# Designing a nanobody against the bgl antiterminator PRD domain

The surface this nanobody covers is mostly helical: a patch of leucine and phenylalanine side chains bordered by polar and charged residues. It belongs to the PRD domain of the cryptic beta-glucoside bgl operon antiterminator from Escherichia coli.

Target sequence: DVAGVTQLMREMLQLIKFQFSLNYQEESLSYQRLVTHLKFLSWRILEHASINDSDESLQQAVKQNYPQAWQCAERIAIFIGLQYQRKISPAEIMFLAINIERVRKEH

Starting nanobody: QLQLVESGGGLVQAGGSMRLSCAASGFSKNYIVGWHRQAPGKQRELVAKILRSFTYYDDSVKGRFTISRDNTKNTVYLQMNSLKVEDTAVYYCAAEPFEGNKWRTYWGQGTQVTVSS

The two are predicted to dock like this:
Amino acid sequence: DVAGVTQLMREMLQLIKFQFSLNYQEESLSYQRLVTHLKFLSWRILEHASINDSDESLQQAVKQNYPQAWQCAERIAIFIGLQYQRKISPAEIMFLAINIERVRKEH
Amino acid sequence: QLQLVESGGGLVQAGGSMRLSCAASGFSKNYIVGWHRQAPGKQRELVAKILRSFTYYDDSVKGRFTISRDNTKNTVYLQMNSLKVEDTAVYYCAAEPFEGNKWRTYWGQGTQVTVSS
Repeated sequence: DVAGVTQLMREMLQLIKFQFSLNYQEESLSYQRLVTHLKFLSWRILEHASINDSDESLQQAVKQNYPQAWQCAERIAIFIGLQYQRKISPAEIMFLAINIERVRKEH
Repeated sequence: QLQLVESGGGLVQAGGSMRLSCAASGFSKNYIVGWHRQAPGKQRELVAKILRSFTYYDDSVKGRFTISRDNTKNTVYLQMNSLKVEDTAVYYCAAEPFEGNKWRTYWGQGTQVTVSS
């Protein structure tokens, strides 16, 4: 469902923008990477799929090194749970946090 | 094009209260809507913003100001209590929709708030 993917992606972009008061640089590589990640994440959420395989030590390192981005990813996870009745895995939170951190630092 | 109309400004004594309103023809709960203010000789600064049920307040107004939204009236409010002379400014409403694959910001005309001692 292309419309559902687009809507969920926009909602997540709005949450990130709100959290950090960002003005996205829409031509930047970091923004393009974030949008692409959010598209595929949205597709997985709507199709009841998830990435479950990741190194737990890497997850912990990302959480420790990027705490603000991790917190934002957790807020997105809560939103998805409430709005779409879906859980996203710690691996999904980690990859989301990585992409958020790039945009947060550069924008 | 989204049009924002502020109202509710005026003169008030320190310690008093005032409610600002920002009405639009089509607020979405997915729009970030914020109140900004610009005092004479200063840069415009964010005061408060709302997205869905999420709110943010500048430290200078926390505990005194409350932002809220009434989706049935397409209106966002700023309730200002315990007003101080330093709150004197032109207050602007801003909305930040995603339209035509671009992030846009729309501003209202501003409403003057003057707090007298």

Residues are numbered sequentially along each chain, without an antibody numbering scheme. All structures and binding outcomes here are computed rather than measured.

At the start, binder I32, K49, L51 and F54 gather around target F18. Binder R52 and E96 form salt bridges with target E11 and K17, respectively. Each round alters the best design so far, called the parent.

## Round 1

Would L51N+W103K make predicted binding worse or better? Far worse.

In the parent, L51 rests against target Q14, L15 and F18, while W103 covers target L13, Q14, K17, Y24 and E26. The variant has no reliable pose. Losing nonpolar surface is a plausible cause, but neither change can be singled out.

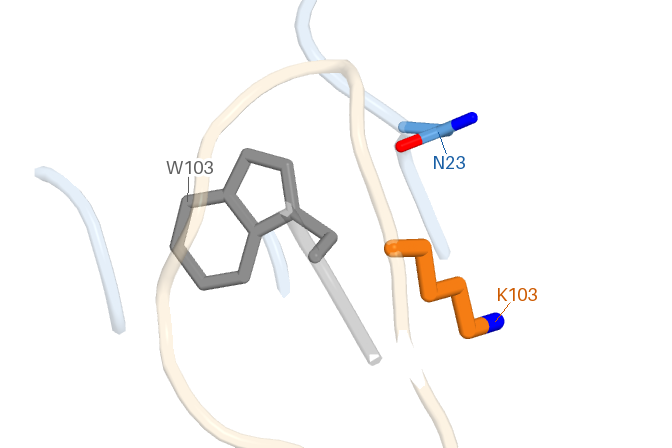
W103K near target N23, with the old binder overlaid on the new pose; old side chains are gray, new ones orange and target residues blue. The close-ups each come from a single predicted structure, whose polar contacts are dashed; the text counts only contacts that most of the models share.

## Round 2

Is the nanobody predicted to bind better with I32Y? No, worse.

In CDR1, I32 touches target Q14, K17 and F18, whereas tyrosine reaches only F18. Backbone hydrogen bonds to target Q14 and the salt bridge to target E11 also vanish, despite new bonds elsewhere. The larger ring may fit poorly and displace its neighbors.

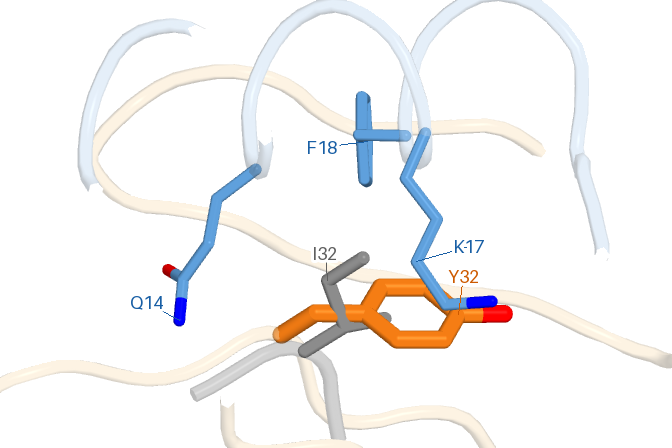
I32Y with target Q14, K17 and F18.

## Round 3

Does N30G+F98L compromise predicted binding? It doesn't; it strengthens it, and this design becomes the parent.

Glycine keeps the backbone hydrogen bond to target Q14. In CDR3, leucine lies against target R10 as phenylalanine did, and the backbones of binder L98 and G100 now bond to that arginine, though binder E96 loses its bond to Q14. The loop may settle better around R10, but the credit cannot be divided between the changes.

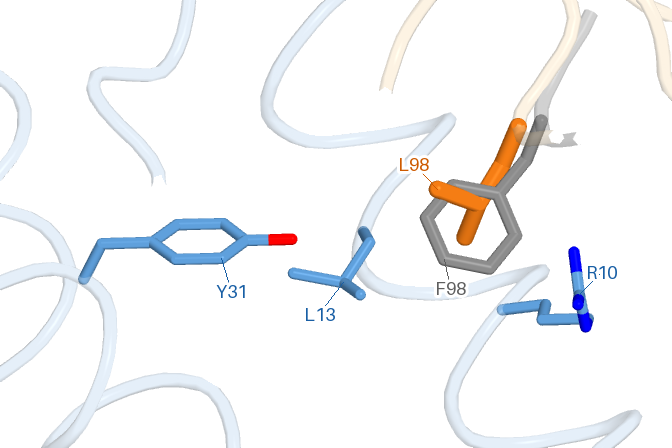
F98L with target R10, L13 and Y31.

## Round 4

Does I32V+N101Y undermine the parent's modelled binding? Yes, severely.

The shorter valine keeps target F18 but loses K17. Binder N101 only grazes target E26, while its tyrosine replacement reaches target M9 and K39. Backbone bonds from binder G30 and G100 disappear, so the new packing may come at the expense of the existing fit.

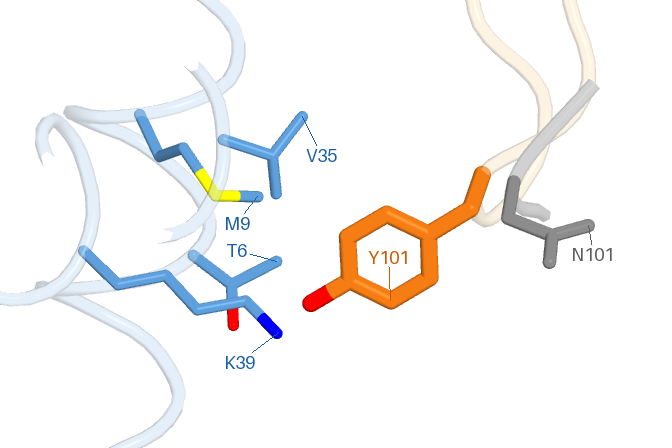
N101Y with target T6, M9, V35 and K39.

## Round 5

Would L98E be expected to weaken binding or improve it? Neither, so the parent stays.

Glutamate retains leucine's packing and backbone bond with target R10 and adds a salt bridge. However, it also sits near the negative target E11, and binder G100 loses its bond to R10. These gains and costs probably cancel.

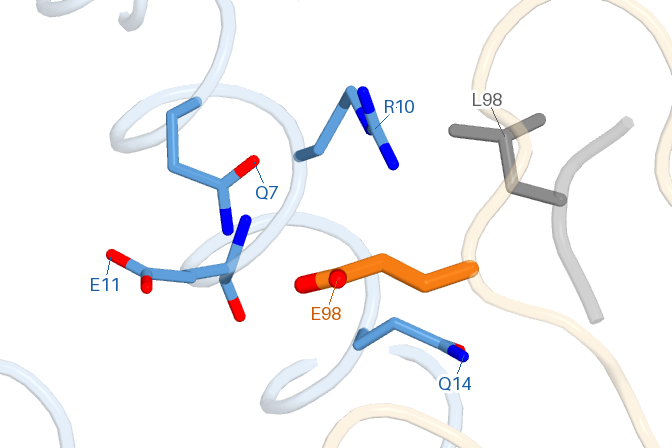
L98E with target Q7, R10, E11 and Q14, the old binder overlaid on the new pose.

## Round 6

Does Y56E give better predicted binding? No, about the same, and it is not kept.

The CDR2 tyrosine only brushes target F18. Glutamate makes fuller contact with that ring, but binder R52 loses its packing against target F79, which looks like an even trade.

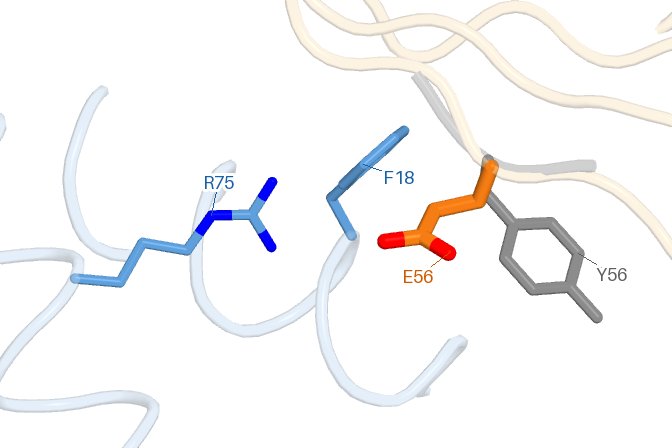
Y56E with target F18 and R75.

## Round 7

Does R52Y compromise computed binding? No, it strengthens it slightly and is carried forward.

Arginine pairs with target E11 and leans on F79. Tyrosine gives up the salt bridge and lies against target L15 and F79. An exposed ion pair often contributes little, so covering this hydrophobic patch may be worth a bit more.

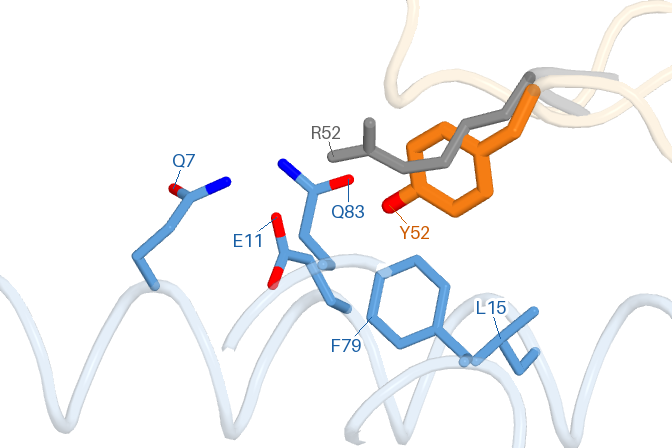
R52Y with target E11, L15 and F79.

## Round 8

Does L51H+E96M+G100W undermine what the parent is predicted to do well? Yes, badly.

The changes put a polar ring where leucine meets target L15 and F18, remove the charge that pairs with target K17, and add bulk where glycine's backbone bonds to target R10. Any could be harmful, and with no dependable pose the cause stays open.

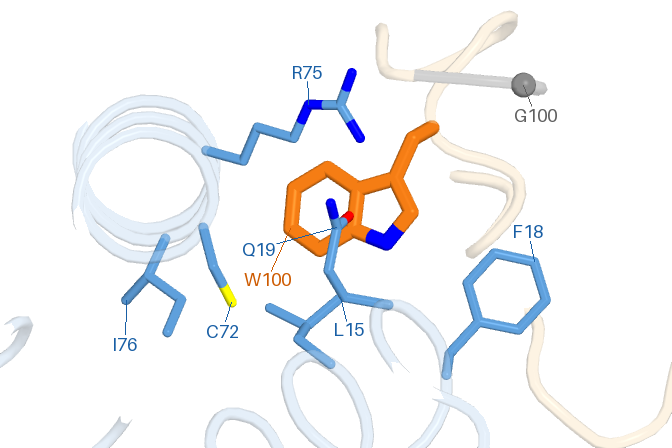
G100W with target L15, F18, Q19 and R75, the old binder overlaid on the new pose.

## Round 9

Would G30D make modelled binding worse or better? Far worse.

Glycine's backbone bonds to target Q14, but with aspartate the binder finds no convincing placement. The similarly sized asparagine fits here in the starting design, which suggests that charge matters more than bulk, although no contacts confirm this.

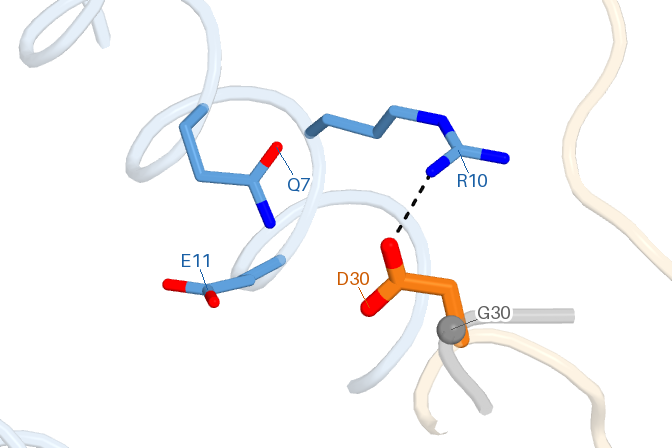
G30D with target Q7, R10 and E11.

## Round 10

Is binding expected to improve with Y56F? No, it is about the same, and the parent stands.

Both rings merely skim target F18. The tyrosine hydroxyl apparently does little at this interface.

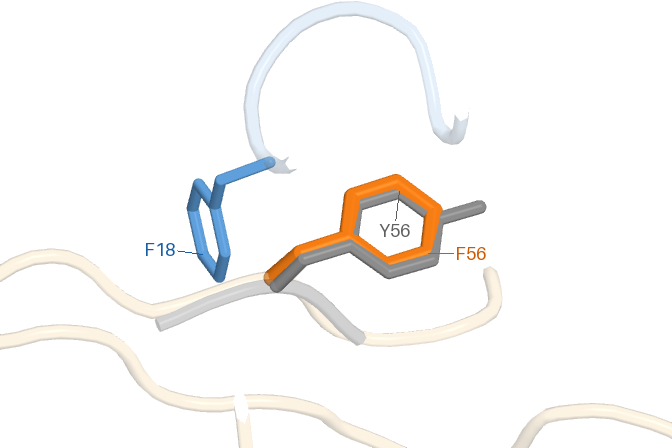
Y56F with target F18.

## Round 11

Does S53V+Y56N+P97K compromise predicted binding? It doesn't; it strengthens it, and all three changes enter the parent.

Valine reaches target L82, where serine has no lasting contact. Unlike tyrosine, asparagine settles against target F18 and hydrogen bonds to R75. Nearby, binder F54 gains target I78 and F79, and the backbone of binder T55 bonds to R75.

In CDR3, K97 only grazes target Q14, as proline does, and binder W103 lets go of target E26 and Y31. The broader CDR2 footprint probably explains the gain, though no change is isolated.

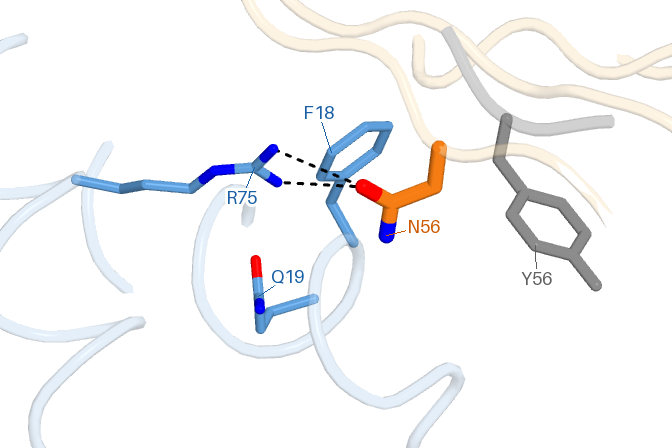
Y56N with target F18, Q19 and R75.

## Round 12

Does G30S+V53T undermine the parent's computed binding? Yes, severely.

No trustworthy pose remains. Serine may restrict the glycine backbone that bonds to target Q14, while threonine puts a hydroxyl where valine meets the nonpolar target L82. Either or both could be responsible.

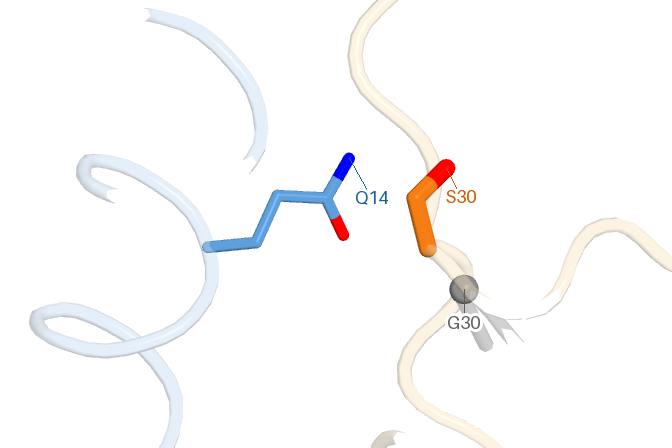
G30S with target Q14.

## Round 13

Would Y31D in the binder make predicted binding worse or better? Slightly better, giving a new parent.

Tyrosine scarcely reaches target Q14, and aspartate makes no steady contact. Binder Y52 gains a hydrogen bond to Q14, while binder G30 and G100 lose their backbone bonds and E96 loses its packing against target K17. These contacts do not clearly explain the small gain.

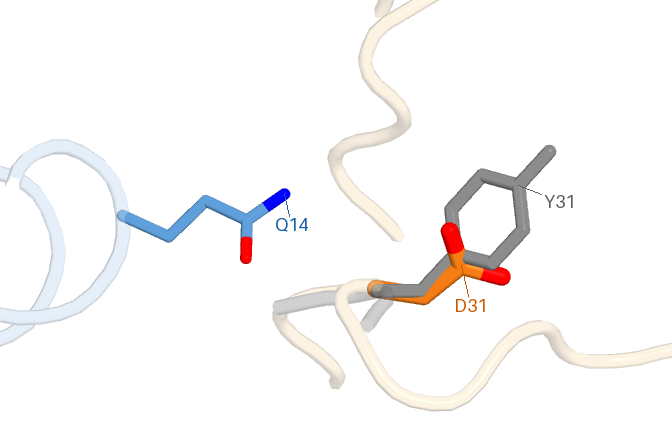
Binder Y31D with target Q14.

## Round 14

Is the nanobody predicted to bind better with G30N+Y52R+T105E? No, about the same, so the parent is retained.

Asparagine restores the backbone bond to target Q14. Arginine regains the salt bridge to target E11 but gives up tyrosine's contacts with Q14 and L15. Binder position 105 stays off the interface. One set of contacts seems to substitute for another.

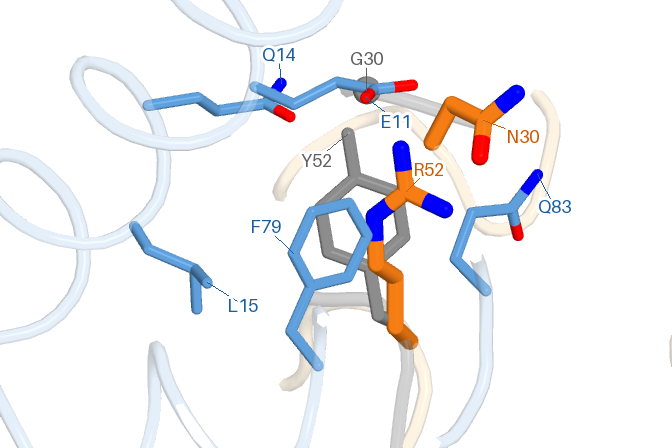
Y52R and G30N with target E11, Q14, L15 and F79.

## Round 15

Does I32D+T55M+N56S compromise modelled binding? Yes, it does.

Aspartate loses isoleucine's packing against target K17 and places a charge beside F18. Binder positions 55 and 56 both lose their hydrogen bonds to target R75, and serine hardly reaches F18. Each loss could contribute.

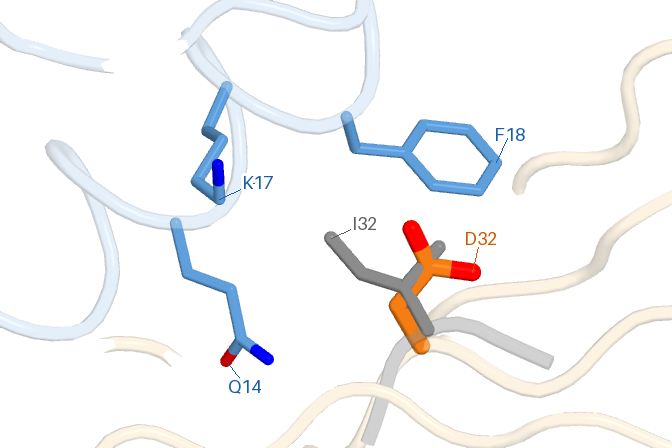
I32D with target Q14, K17 and F18.

## Round 16

Does G30S+V53S undermine the parent's predicted hold on the target? Yes, greatly.

Binder S30 gains a backbone bond to target Q14 as binder Y52 loses its own bond there, and S53 no longer reaches target L82. As in round 12, serine at 30 accompanies a polar residue at 53, so their effects cannot be separated.

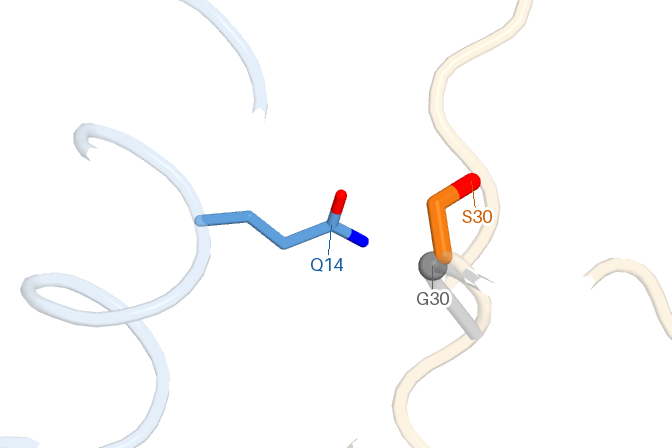
G30S with target Q14.

## Round 17

Would F54I be expected to weaken binding or improve it? It weakens it sharply.

The parent's phenylalanine spans target L15, F18, R75, I78 and F79. Isoleucine loses I78 and F79, and a new salt bridge from binder K29 to target E11 does not compensate. A branched side chain seems to lack the ring's reach.

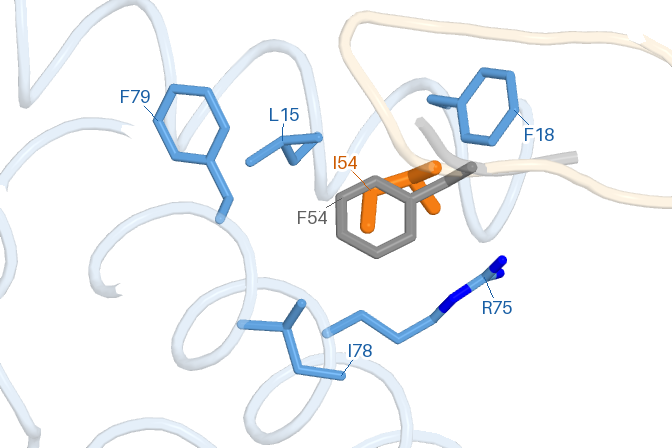
F54I with target L15, F18, R75, I78 and F79.

## Round 18

Does F54L give better computed binding? No, worse.

Of the ring's partners, leucine keeps only target F18, and binder V53 comes away from target L82. Hydrophobicity alone again appears insufficient. The contacts do not explain why leucine costs less than isoleucine.

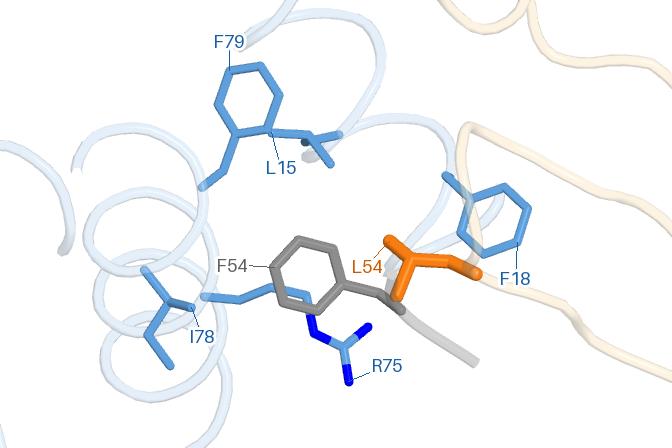
F54L with target L15, F18, R75, I78 and F79.

## Round 19

Does F54Q+N56D+W103Y compromise predicted binding? Yes, severely.

Glutamine loses the hydrophobic target residues L15, I78 and F79. Aspartate drops asparagine's hydrogen bond to target R75 and forms no salt bridge in its place. Tyrosine keeps tryptophan's packing against target Q14 and K17. The losses cluster in CDR2, which suggests, without proving, that the damage lies there.

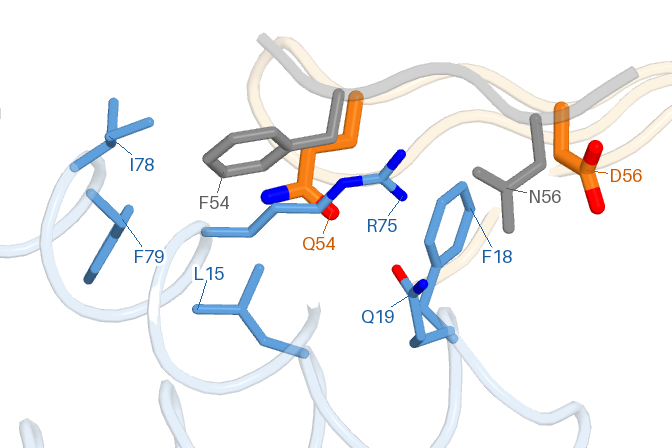
F54Q and N56D with target L15, F18, R75, I78 and F79.

## What the target wants

The best design is the parent from round 13. It carries N30G+Y31D+R52Y+S53V+Y56N+P97K+F98L, has a confidently modelled interface, and is predicted to bind far better than the starting nanobody.

Final sequence: QLQLVESGGGLVQAGGSMRLSCAASGFSKGDIVGWHRQAPGKQRELVAKILYVFTNYDDSVKGRFTISRDNTKNTVYLQMNSLKVEDTAVYYCAAEKLEGNKWRTYWGQGTQVTVSS

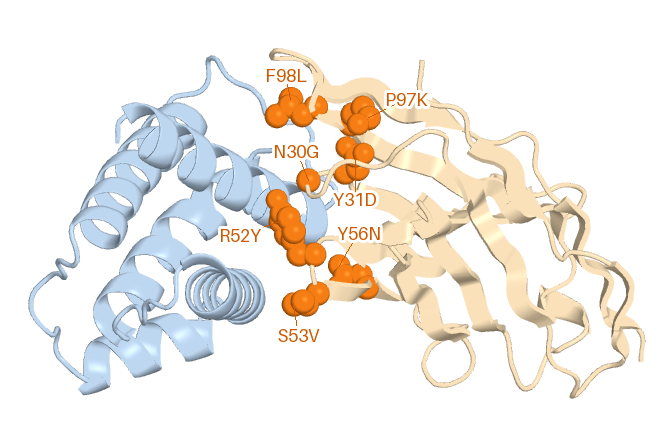
The final complex, with the target pale blue, the binder pale orange and side chains that differ from the start as orange spheres.

The predictions favor a largely hydrophobic CDR2 over target L15, F18, I78, F79 and L82. The clearest preference is for phenylalanine at binder position 54, with a slight one for tyrosine over arginine at 52. Leucine at 51, valine at 53 and an asparagine at 56 that bonds to target R75 are supported only by combined changes.

Around this core, the favored design keeps binder I32 against target K17 and F18, binder K49 bonded to target F18 and S21, and binder E96 paired with target K17. Binder W103 covers target Q14 and K17, while either leucine or glutamate at binder position 98 suits target R10.

The predictions disfavor aliphatic replacements for binder F54, tyrosine at 32 and aspartate at 30. Combinations that shorten position 32, make 51 polar, or pair serine at 30 with a polar residue at 53 also fare poorly. An added salt bridge does not by itself ensure better predicted binding.